# Fitting an antibody to a charged, helical surface

This site asks a binder to cover exposed aromatic and aliphatic side chains while accommodating the acids and arginines around them. Burying a greasy surface is generally favorable, but taking water from a charge is costly unless a partner replaces it. The target is a HEAT repeat domain-containing protein from Actinomycetes, and the binder is an antibody Fv. All structures and outcomes here are computed, with each verdict coming from a predicted interface rather than an experiment.

Target sequence: MSRTFREAMWLMRRHDPQRREDGFNLLRPVAHEHVDELIEAFHAERDDHGLRYWLLELIGEARSDTALPVLAAQLDADDELFRTCAERSLRLLDTKEARRLLYEWNQRASGDHRRANRG

Starting design: VH: EVQLVQSGAEVKKPGESLKISCKGSGYIFIRVSIGWVRQMPGKGLEWMGIIYPYLGLLRYSPSFQGQVTISADKSITTAYLQWSSLKASDTAMYYCARREPFAKKDTLHWGQGTLVTVSS VL: DIVMTQTPLSSPVTLGQPASISCRSSQSLLASSGRTYLYWLQQRPGQPPRLLIYEASNRASGVPDRFSGSGAGTDFTLKISRVEAEDVGVYYCMQRKETPYTFGGGTKVEIK

Modelled complex:
């Protein structure tokens, strides 16, 4: 685990809101250098819902194909905030696979909409 | 421009409860923080606490911990400040202020204020 | 708690002349992030506060360039290069380096 990543995670777990924002902003411009660490931390964090969301935002900022599986999983997350973040992150990543995942996801939403209208 | 709209002025007696609100036009930003600030008549500003509605992060100034409750409605953009039992010393103007923690440049947008008057 | 001390308490000023407001913090406002969490607010009579300067020296959106902030560490200054009638009000410094966030006592700017 890199020194910068370790420091940012420590800050993002602080009691003080400004210190938590400092940790986020420390990683934001270098997220592309820490993709594997971010994904690991996201999967490991089970209790702090806010931190999980901030980690997902950073994963999206990384613009990395390594994130495709976690972003795809979050398209179907229970929390709308996580779904919206995943959708936006995949649009910005804009690889062939990211576009395919969004297309298939949108087709599921459209099909559900048409089914509801037939009721 | 996005605005914060606070609930109207309140006139209360000591011992009564009160919940005031701060509503933003939140259709765009689900990533905000809402702070509450007290201004007693003729006095300066006092930070009361802050909530990140979608992140579940809530912190109080020690001076206000246990004195008020800060909360938010997850269905929207509304933060609340609440007293279970008002005192005359709670007479003040109360402001909410919104920030966007992820914005590159800092922001701080203020509501118009809610005047709370507590008298017997 | 970080104590914020403003001077002067009152600054009567002739229209078109400069005004200068000082703020001193009991601890450095420089964070480990390299940012300095010092803010200047303006409160016109009967109005809510308004952000003027963030992070010591950056003007907020819509703030005229006659307002400028400077300083570092524990000593900060807000300057108004040419005071206009609309600048009447109370000015506050505020720190957001650590909770509880704290304000200076305010400086009343008025036209003499």
């Amino acid at each position: 685990m890199s020194r910068t990543f370790r420091e940012a995670m420590w800050l993002m777990r602080r009691h003080d809101p400004q210190r938590r924002e400092d940790g986020f902003n420390l990683l934001r411009p270098v997220a592309h250098e820490h993709v594997d660490e971010l994904i690991e931390a996201f999967h490991a964090e089970r209790d702090d819902h806010g931190l999980r969301y901030w980690l997902l935002e950073l994963i999206g900022e990384a613009r990395s194909d390594t994130a495709l599986p976690v972003l795809a999983a979050q398209l179907d997350a229970d929390d709308e905030l996580f779904r919206t973040c995943a959708e936006r992150s995949l649009r910005l990543l804009d690889t062939k696979e990211a576009r395919r995942l969004l297309y298939e996801w949108n087709q599921r939403a459209s099909g559900d909409h048409r089914r509801a209208n037939r009721g | 421009e996005v605005q914060l709209v606070q609930s109207g002025a309140e006139v209360k007696k000591p011992g009564e409860s009160l919940k005031i609100s701060c509503k933003g036009s939140g259709y765009i930003f689900i990533r905000v923080s809402i702070g509450w600030v007290r201004q007693m008549p003729g006095k300066g500003l006092e930070w009361m606490g802050i909530i990140y509605p979608y992140l579940g992060l809530l912190r109080y100034s020690p001076s206000f911990q246990g004195q008020v409750t800060i909360s938010a409605d997850k269905s929207i953009t509304t933060a609340y400040l609440q007293w279970s039992s008002l005192k005359a010393s709670d007479t003040a103007m109360y402001y909410c202020a919104r920030r966007e923690p992820f914005a590159k440049k800092d922001t701080l947008h203020w509501g118009q204020g809610t005047l709370v008057t507590v008298s017997s | 708690d970080i104590v914020m001390t403003q001077t002067p308490l009152s600054s009567p000023v002739t229209l078109g002349q400069p005004a200068s407001i000082s703020c001193r913090s009991s601890q450095s406002l420089l964070a480990s992030s390299g940012r300095t969490y010092l803010y200047w607010l303006q409160q016109r009579p009967g109005q809510p506060p308004r952000l003027l300067i963030y992070e010591a020296s950056n003007r907020a959106s819509g703030v005229p360039d006659r307002f400028s902030g400077s300083g570092a560490g524990t000593d900060f200054t807000l300057k108004i290069s040419r005071v206009e009638a609309e600048d009447v009000g109370v000015y506050y410094c505020m720190q957001r380096k650590e909770t509880p966030y704290t304000f200076g006592g305010g400086t009343k700017v008025e036209i003499k």

HC and LC mark the binder's heavy and light chains, and residues without either label belong to the target. Numbering is sequential along each chain. Every variant is built on the incumbent, the best design so far.

## The Pro17 patch and the aromatic face

Variant 1 changes HC Ile50 to Leu, HC Arg59 to Asp and LC Tyr101 to Pro. The arginine lies against His15 and Pro17 and hydrogen-bonds to the His15 backbone; the other two only graze the target. Predicted binding is essentially unchanged, and the starting design remains the incumbent. The grazing contacts disappear, and HC Asp59 touches Pro17 near the like-charged Asp16. The contacts do not explain why this is tolerated.

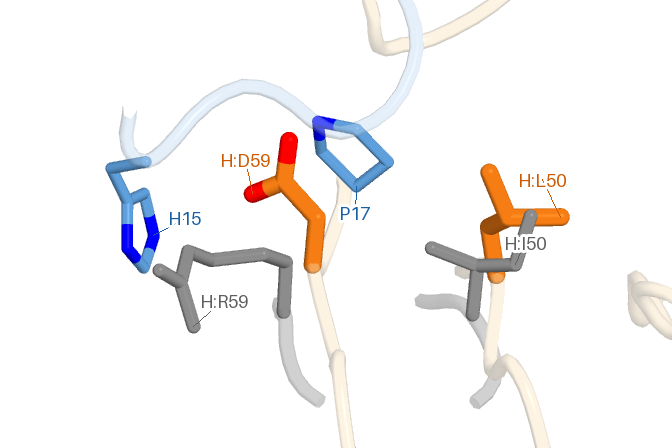
HC Arg59 to Asp and HC Ile50 to Leu near His15 and Pro17, with old side chains gray, new ones orange and target residues blue. These views use one predicted model apiece and draw its polar contacts as dashes; the text goes by what most predictions agree on, which may be fewer bonds.

Variant 2 takes HC Arg31 to Lys and HC Phe102 to Trp. The arginine forms a salt bridge with Glu57, while the phenylalanine rests on Phe24, Trp54 and Glu57. The predicted effect is negative. Lysine keeps the bridge, and tryptophan trades packing against Glu57 for Arg28. Both substitutions are conservative, so shape may matter, though either could be responsible.

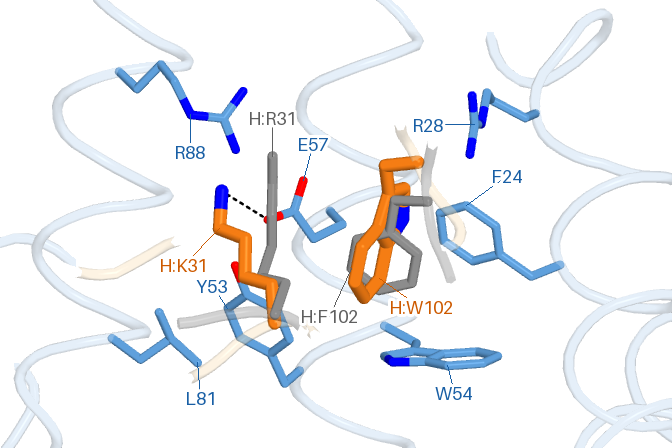
HC Phe102 to Trp and HC Arg31 to Lys, with Phe24, Arg28, Trp54 and Glu57.

Variant 3 changes only HC Ser33 to Tyr, where the serine has no lasting contact. Predicted binding is much stronger, and this becomes the incumbent. The tyrosine meets Pro17, Glu21 and Trp54 and hydrogen-bonds to the Pro17 backbone, while HC Tyr52 switches its hydrogen bond from Glu21 to Trp54. The ring probably fills space that serine leaves empty.

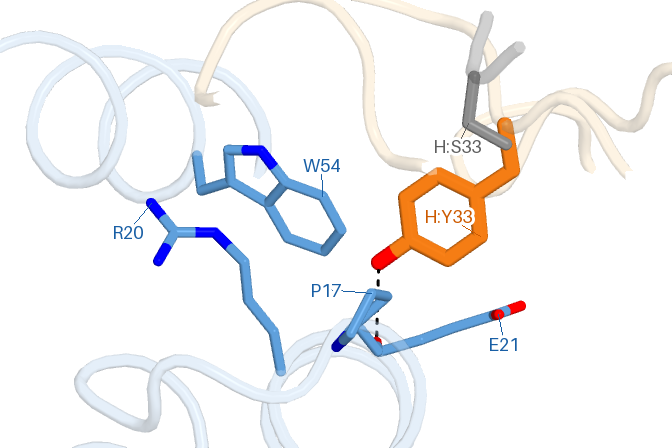
HC Ser33 to Tyr among Pro17, Arg20, Glu21 and Trp54.

Variant 4 pairs HC Ile50 to Thr with HC Ala103 to Arg. The isoleucine now sits against Pro17, and the alanine's backbone hydrogen-bonds to Arg28. The predicted effect is strongly negative. The backbone bond survives, but threonine loses Pro17. Lost nonpolar contact, or added positive charge near Arg28, could account for this.

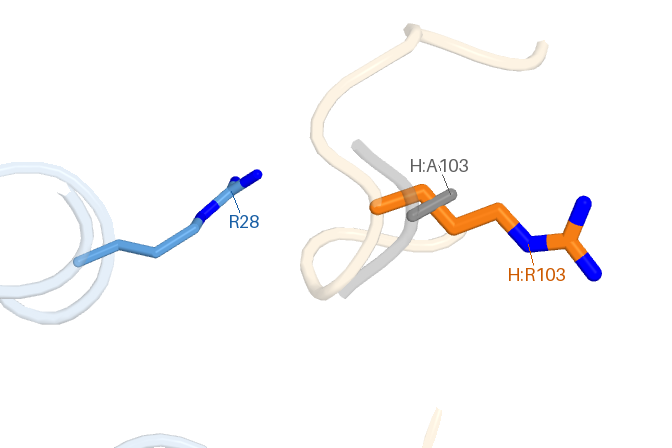
HC Ala103 to Arg beside Arg28.

## The Tyr53 and Leu81 flank and the polar edge

Variant 5 changes HC Ile30 to Val, HC Leu55 to Phe and LC Tyr37 to Phe. The isoleucine touches Tyr53 and Leu81, the leucine touches Gly50, and the tyrosine hydrogen-bonds to Asn25. Predicted binding is much weaker. The antibody docks differently, with HC Phe55 at Cys85 and Arg88, LC Phe37 at Asp78, and HC Val30 disengaged. Altered packing and the missing hydroxyl may together undermine the earlier arrangement.

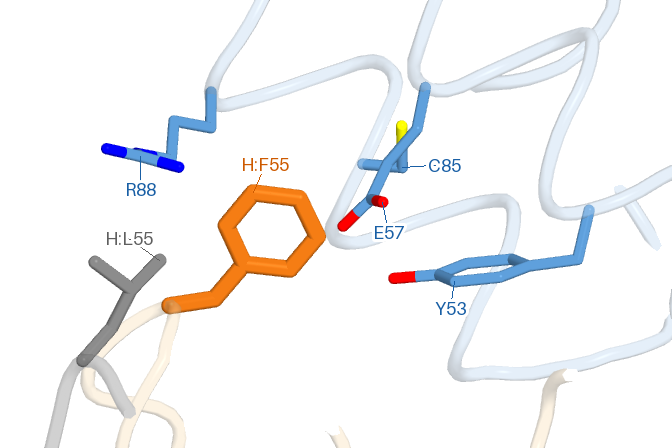
HC Leu55 to Phe in superimposed binders, with Tyr53, Glu57, Cys85 and Arg88.

Variant 6 combines HC Ile30 to Phe, HC Pro101 to Tyr and HC Ala103 to Gln. These positions contact, respectively, Tyr53 and Leu81, Glu21 and Trp54, and Arg28. The predicted effect is sharply negative. No reliable docking emerges, so crowding by three larger side chains is only a guess.

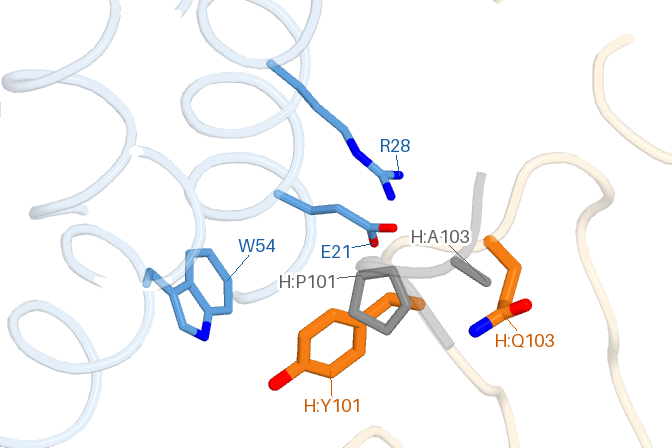
HC Pro101 to Tyr and HC Ala103 to Gln, with Glu21, Arg28 and Trp54.

Variant 7 takes HC Arg31 to Asp, HC Tyr54 to Phe and HC Leu57 to Ile. The arginine engages Tyr53 and Glu57, the tyrosine Gly50, and the leucine His15 and Pro17. Predicted binding weakens greatly. HC Phe54 finds Tyr53 and Leu81 and HC Ile57 keeps Pro17, but the Glu57 salt bridge is gone. The charge reversal is a plausible cause, although it is not tested alone.

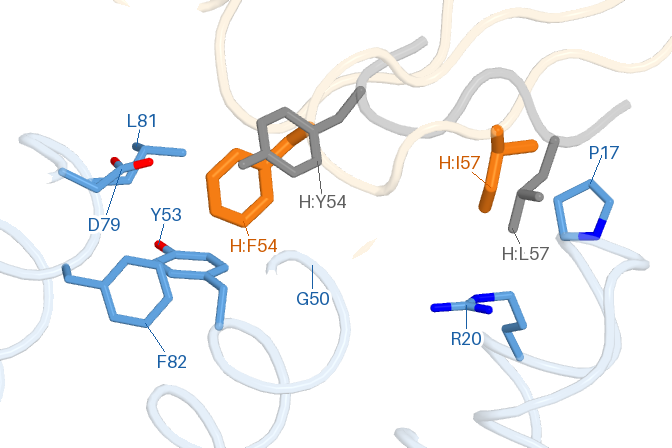
HC Tyr54 to Phe and HC Leu57 to Ile, with Pro17, Gly50, Tyr53 and Leu81.

Variant 8 changes HC Ile50 to Leu, HC Tyr52 to Ile and LC Tyr37 to Thr. HC Ile50 contacts Pro17, and the tyrosines hydrogen-bond to Trp54 and Asn25, respectively. Much weaker binding is predicted. The antibody's placement is uncertain; perhaps the shorter replacements cannot span the distances that the tyrosines do.

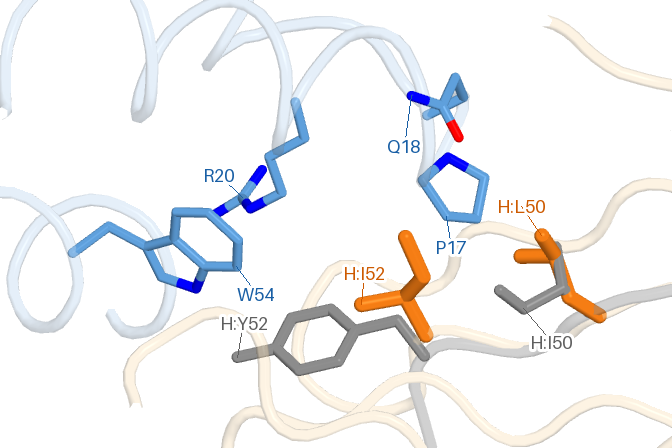
HC Tyr52 to Ile and HC Ile50 to Leu, overlaid on the incumbent's pose near Pro17 and Trp54.

Variant 9 brings HC Arg31 to Lys, HC Tyr54 to Asp and LC Arg35 to Gln. The first original residue meets Tyr53 and Glu57, the second Gly50, and the third Asn25. The predicted effect is heavily negative. The modelled complex is too uncertain to read contacts from, though an aspartate may be unwelcome on this partly greasy, partly acidic flank.

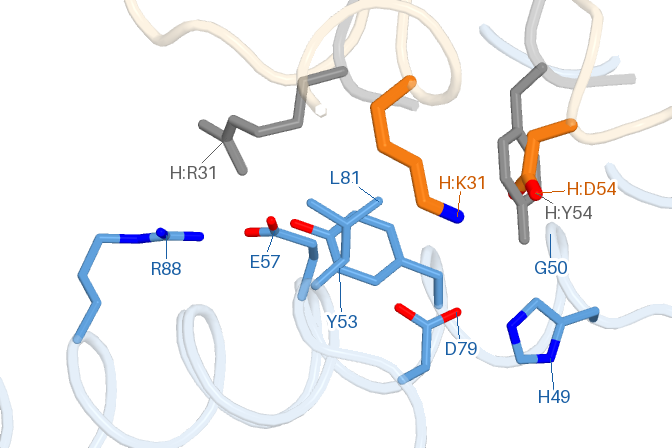
HC Arg31 to Lys and HC Tyr54 to Asp, with Gly50, Tyr53, Glu57 and Asp79.

Variant 10 changes HC Ile30 to Ser and LC Arg96 to Leu. The isoleucine covers Tyr53 and Leu81, and the arginine pairs with Glu21. Predicted binding is far weaker. Serine retains only Leu81, and leucine leans on Gln18. New polar contacts elsewhere apparently cannot repay the lost packing and charge pairing.

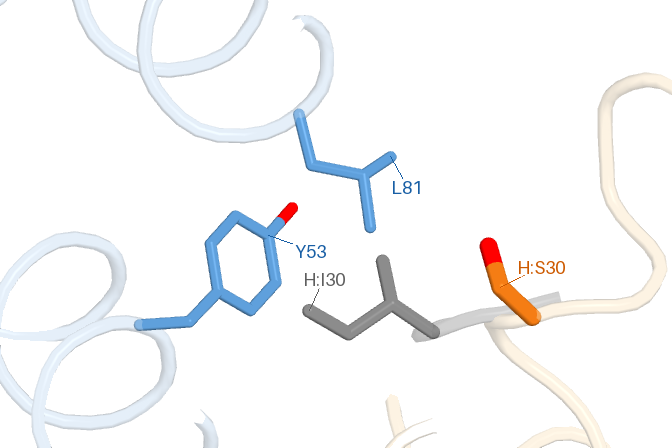
HC Ile30 to Ser beside Tyr53 and Leu81.

## The charged rim and its aromatic neighbors

Variant 11 takes HC Leu57 to Asp and HC Arg59 to Met. The leucine lies on His15 and Pro17, and the arginine now bridges to Asp16. The predicted effect is positive, and both substitutions join HC Tyr33 in the incumbent. Aspartate forms a salt bridge with Arg20, while methionine covers Asp16 and Pro17. The positions seem to exchange jobs, perhaps placing charge and nonpolar surface more comfortably.

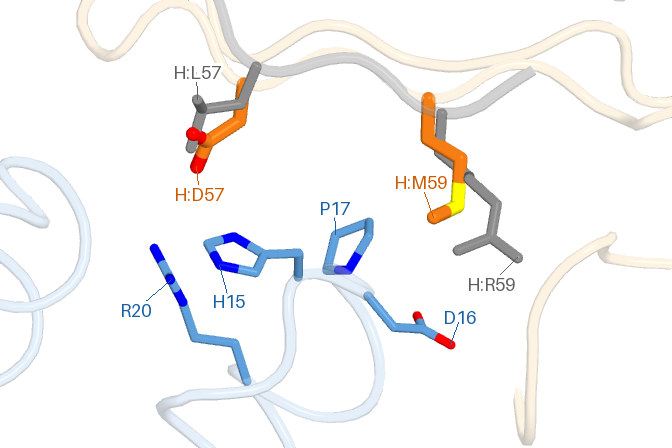
HC Leu57 to Asp and HC Arg59 to Met in superimposed binders, with His15, Asp16, Pro17 and Arg20.

Variant 12 changes HC Met59 to Leu, at Asp16 and Pro17, and LC Lys97 to Asn, where lysine brushes Gln18 and Asp22. Predicted binding is weaker. Leucine only skims methionine's partners, and asparagine makes no stable contact. Shorter reach may be the problem at either position.

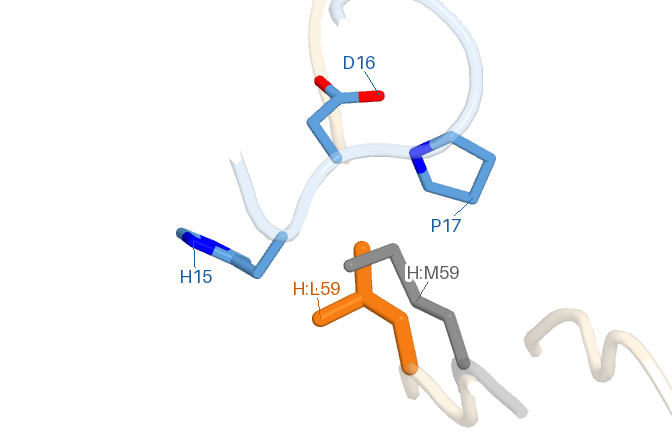
HC Met59 to Leu near His15, Asp16 and Pro17.

Variant 13 combines HC Arg31 to Trp with LC Arg96 to Ser. The first arginine pairs with Glu57; the second pairs with Glu21 and hydrogen-bonds to Gln18. A large negative effect is predicted. Tryptophan settles against Tyr53 and serine scarcely reaches Gln18, probably poor compensation for two salt bridges.

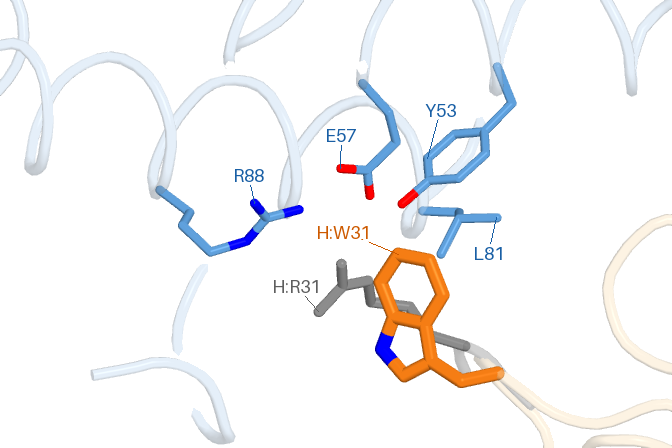
HC Arg31 to Trp among Tyr53, Glu57, Leu81 and Arg88.

Variant 14 changes HC Tyr52 to Trp, LC Arg35 to His and LC Lys97 to Arg. The tyrosine now just grazes Tyr53 and Leu81, the arginine holds Asn25 near the like-charged Arg28, and the lysine brushes Gln18 and Asp22. Predicted binding is stronger, and all three substitutions are kept. Tryptophan lies against Tyr53 and Trp54, histidine still touches Asn25, and LC Arg97 bridges to Asp22. Broader packing, reduced repulsion and the new charge pair may each contribute.

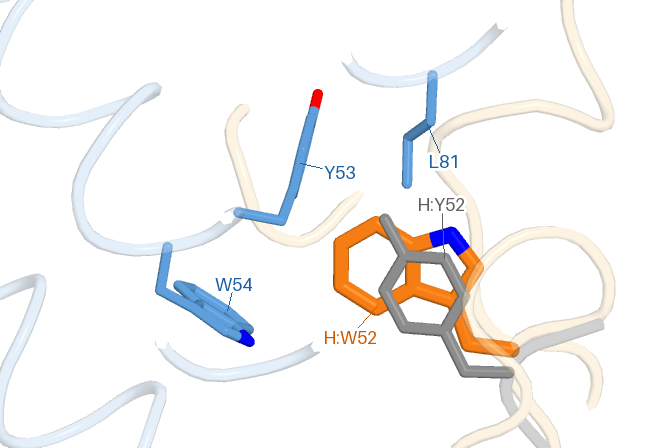
HC Tyr52 to Trp beside Tyr53, Trp54 and Leu81.

## The whole interface

Variant 14 is the best design overall, with much stronger predicted binding than the start. It carries HC Tyr33, HC Trp52, HC Asp57, HC Met59, LC His35 and LC Arg97.

Final design: VH: EVQLVQSGAEVKKPGESLKISCKGSGYIFIRVYIGWVRQMPGKGLEWMGIIWPYLGDLMYSPSFQGQVTISADKSITTAYLQWSSLKASDTAMYYCARREPFAKKDTLHWGQGTLVTVSS VL: DIVMTQTPLSSPVTLGQPASISCRSSQSLLASSGHTYLYWLQQRPGQPPRLLIYEASNRASGVPDRFSGSGAGTDFTLKISRVEAEDVGVYYCMQRRETPYTFGGGTKVEIK

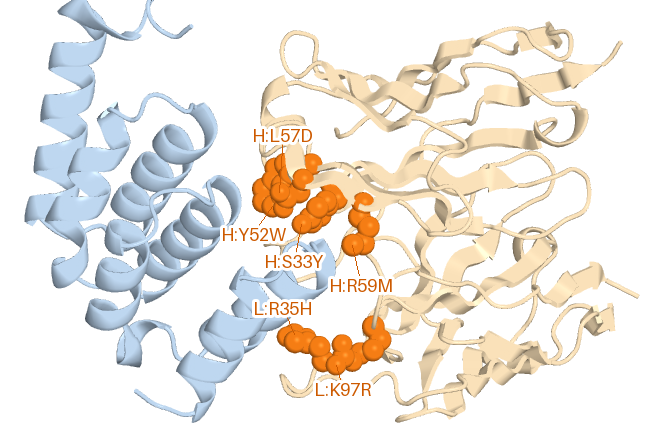
The final complex, with the target pale blue, the binder pale orange and side chains that differ from the start as orange spheres.

The predictions favor an aromatic center: HC Tyr33 on Pro17, with HC Trp52 and HC Phe102 on Tyr53 and Trp54. Nonpolar support comes from HC Ile30 at Leu81, HC Pro101 at Trp54, and HC Ile50 and HC Met59 at Pro17. Arginines answer the acids, with HC Arg31 at Glu57, HC Arg99 and LC Arg96 at Glu21, and LC Arg97 at Asp22, while LC Tyr37 hydrogen-bonds to Asn25.

They disfavor variants that replace HC Arg31, LC Arg96, HC Ile30 or LC Tyr37, or that enlarge HC positions 101 to 103. Only HC Tyr33 is tested alone, so the other preferences rest on grouped substitutions and modelled contacts.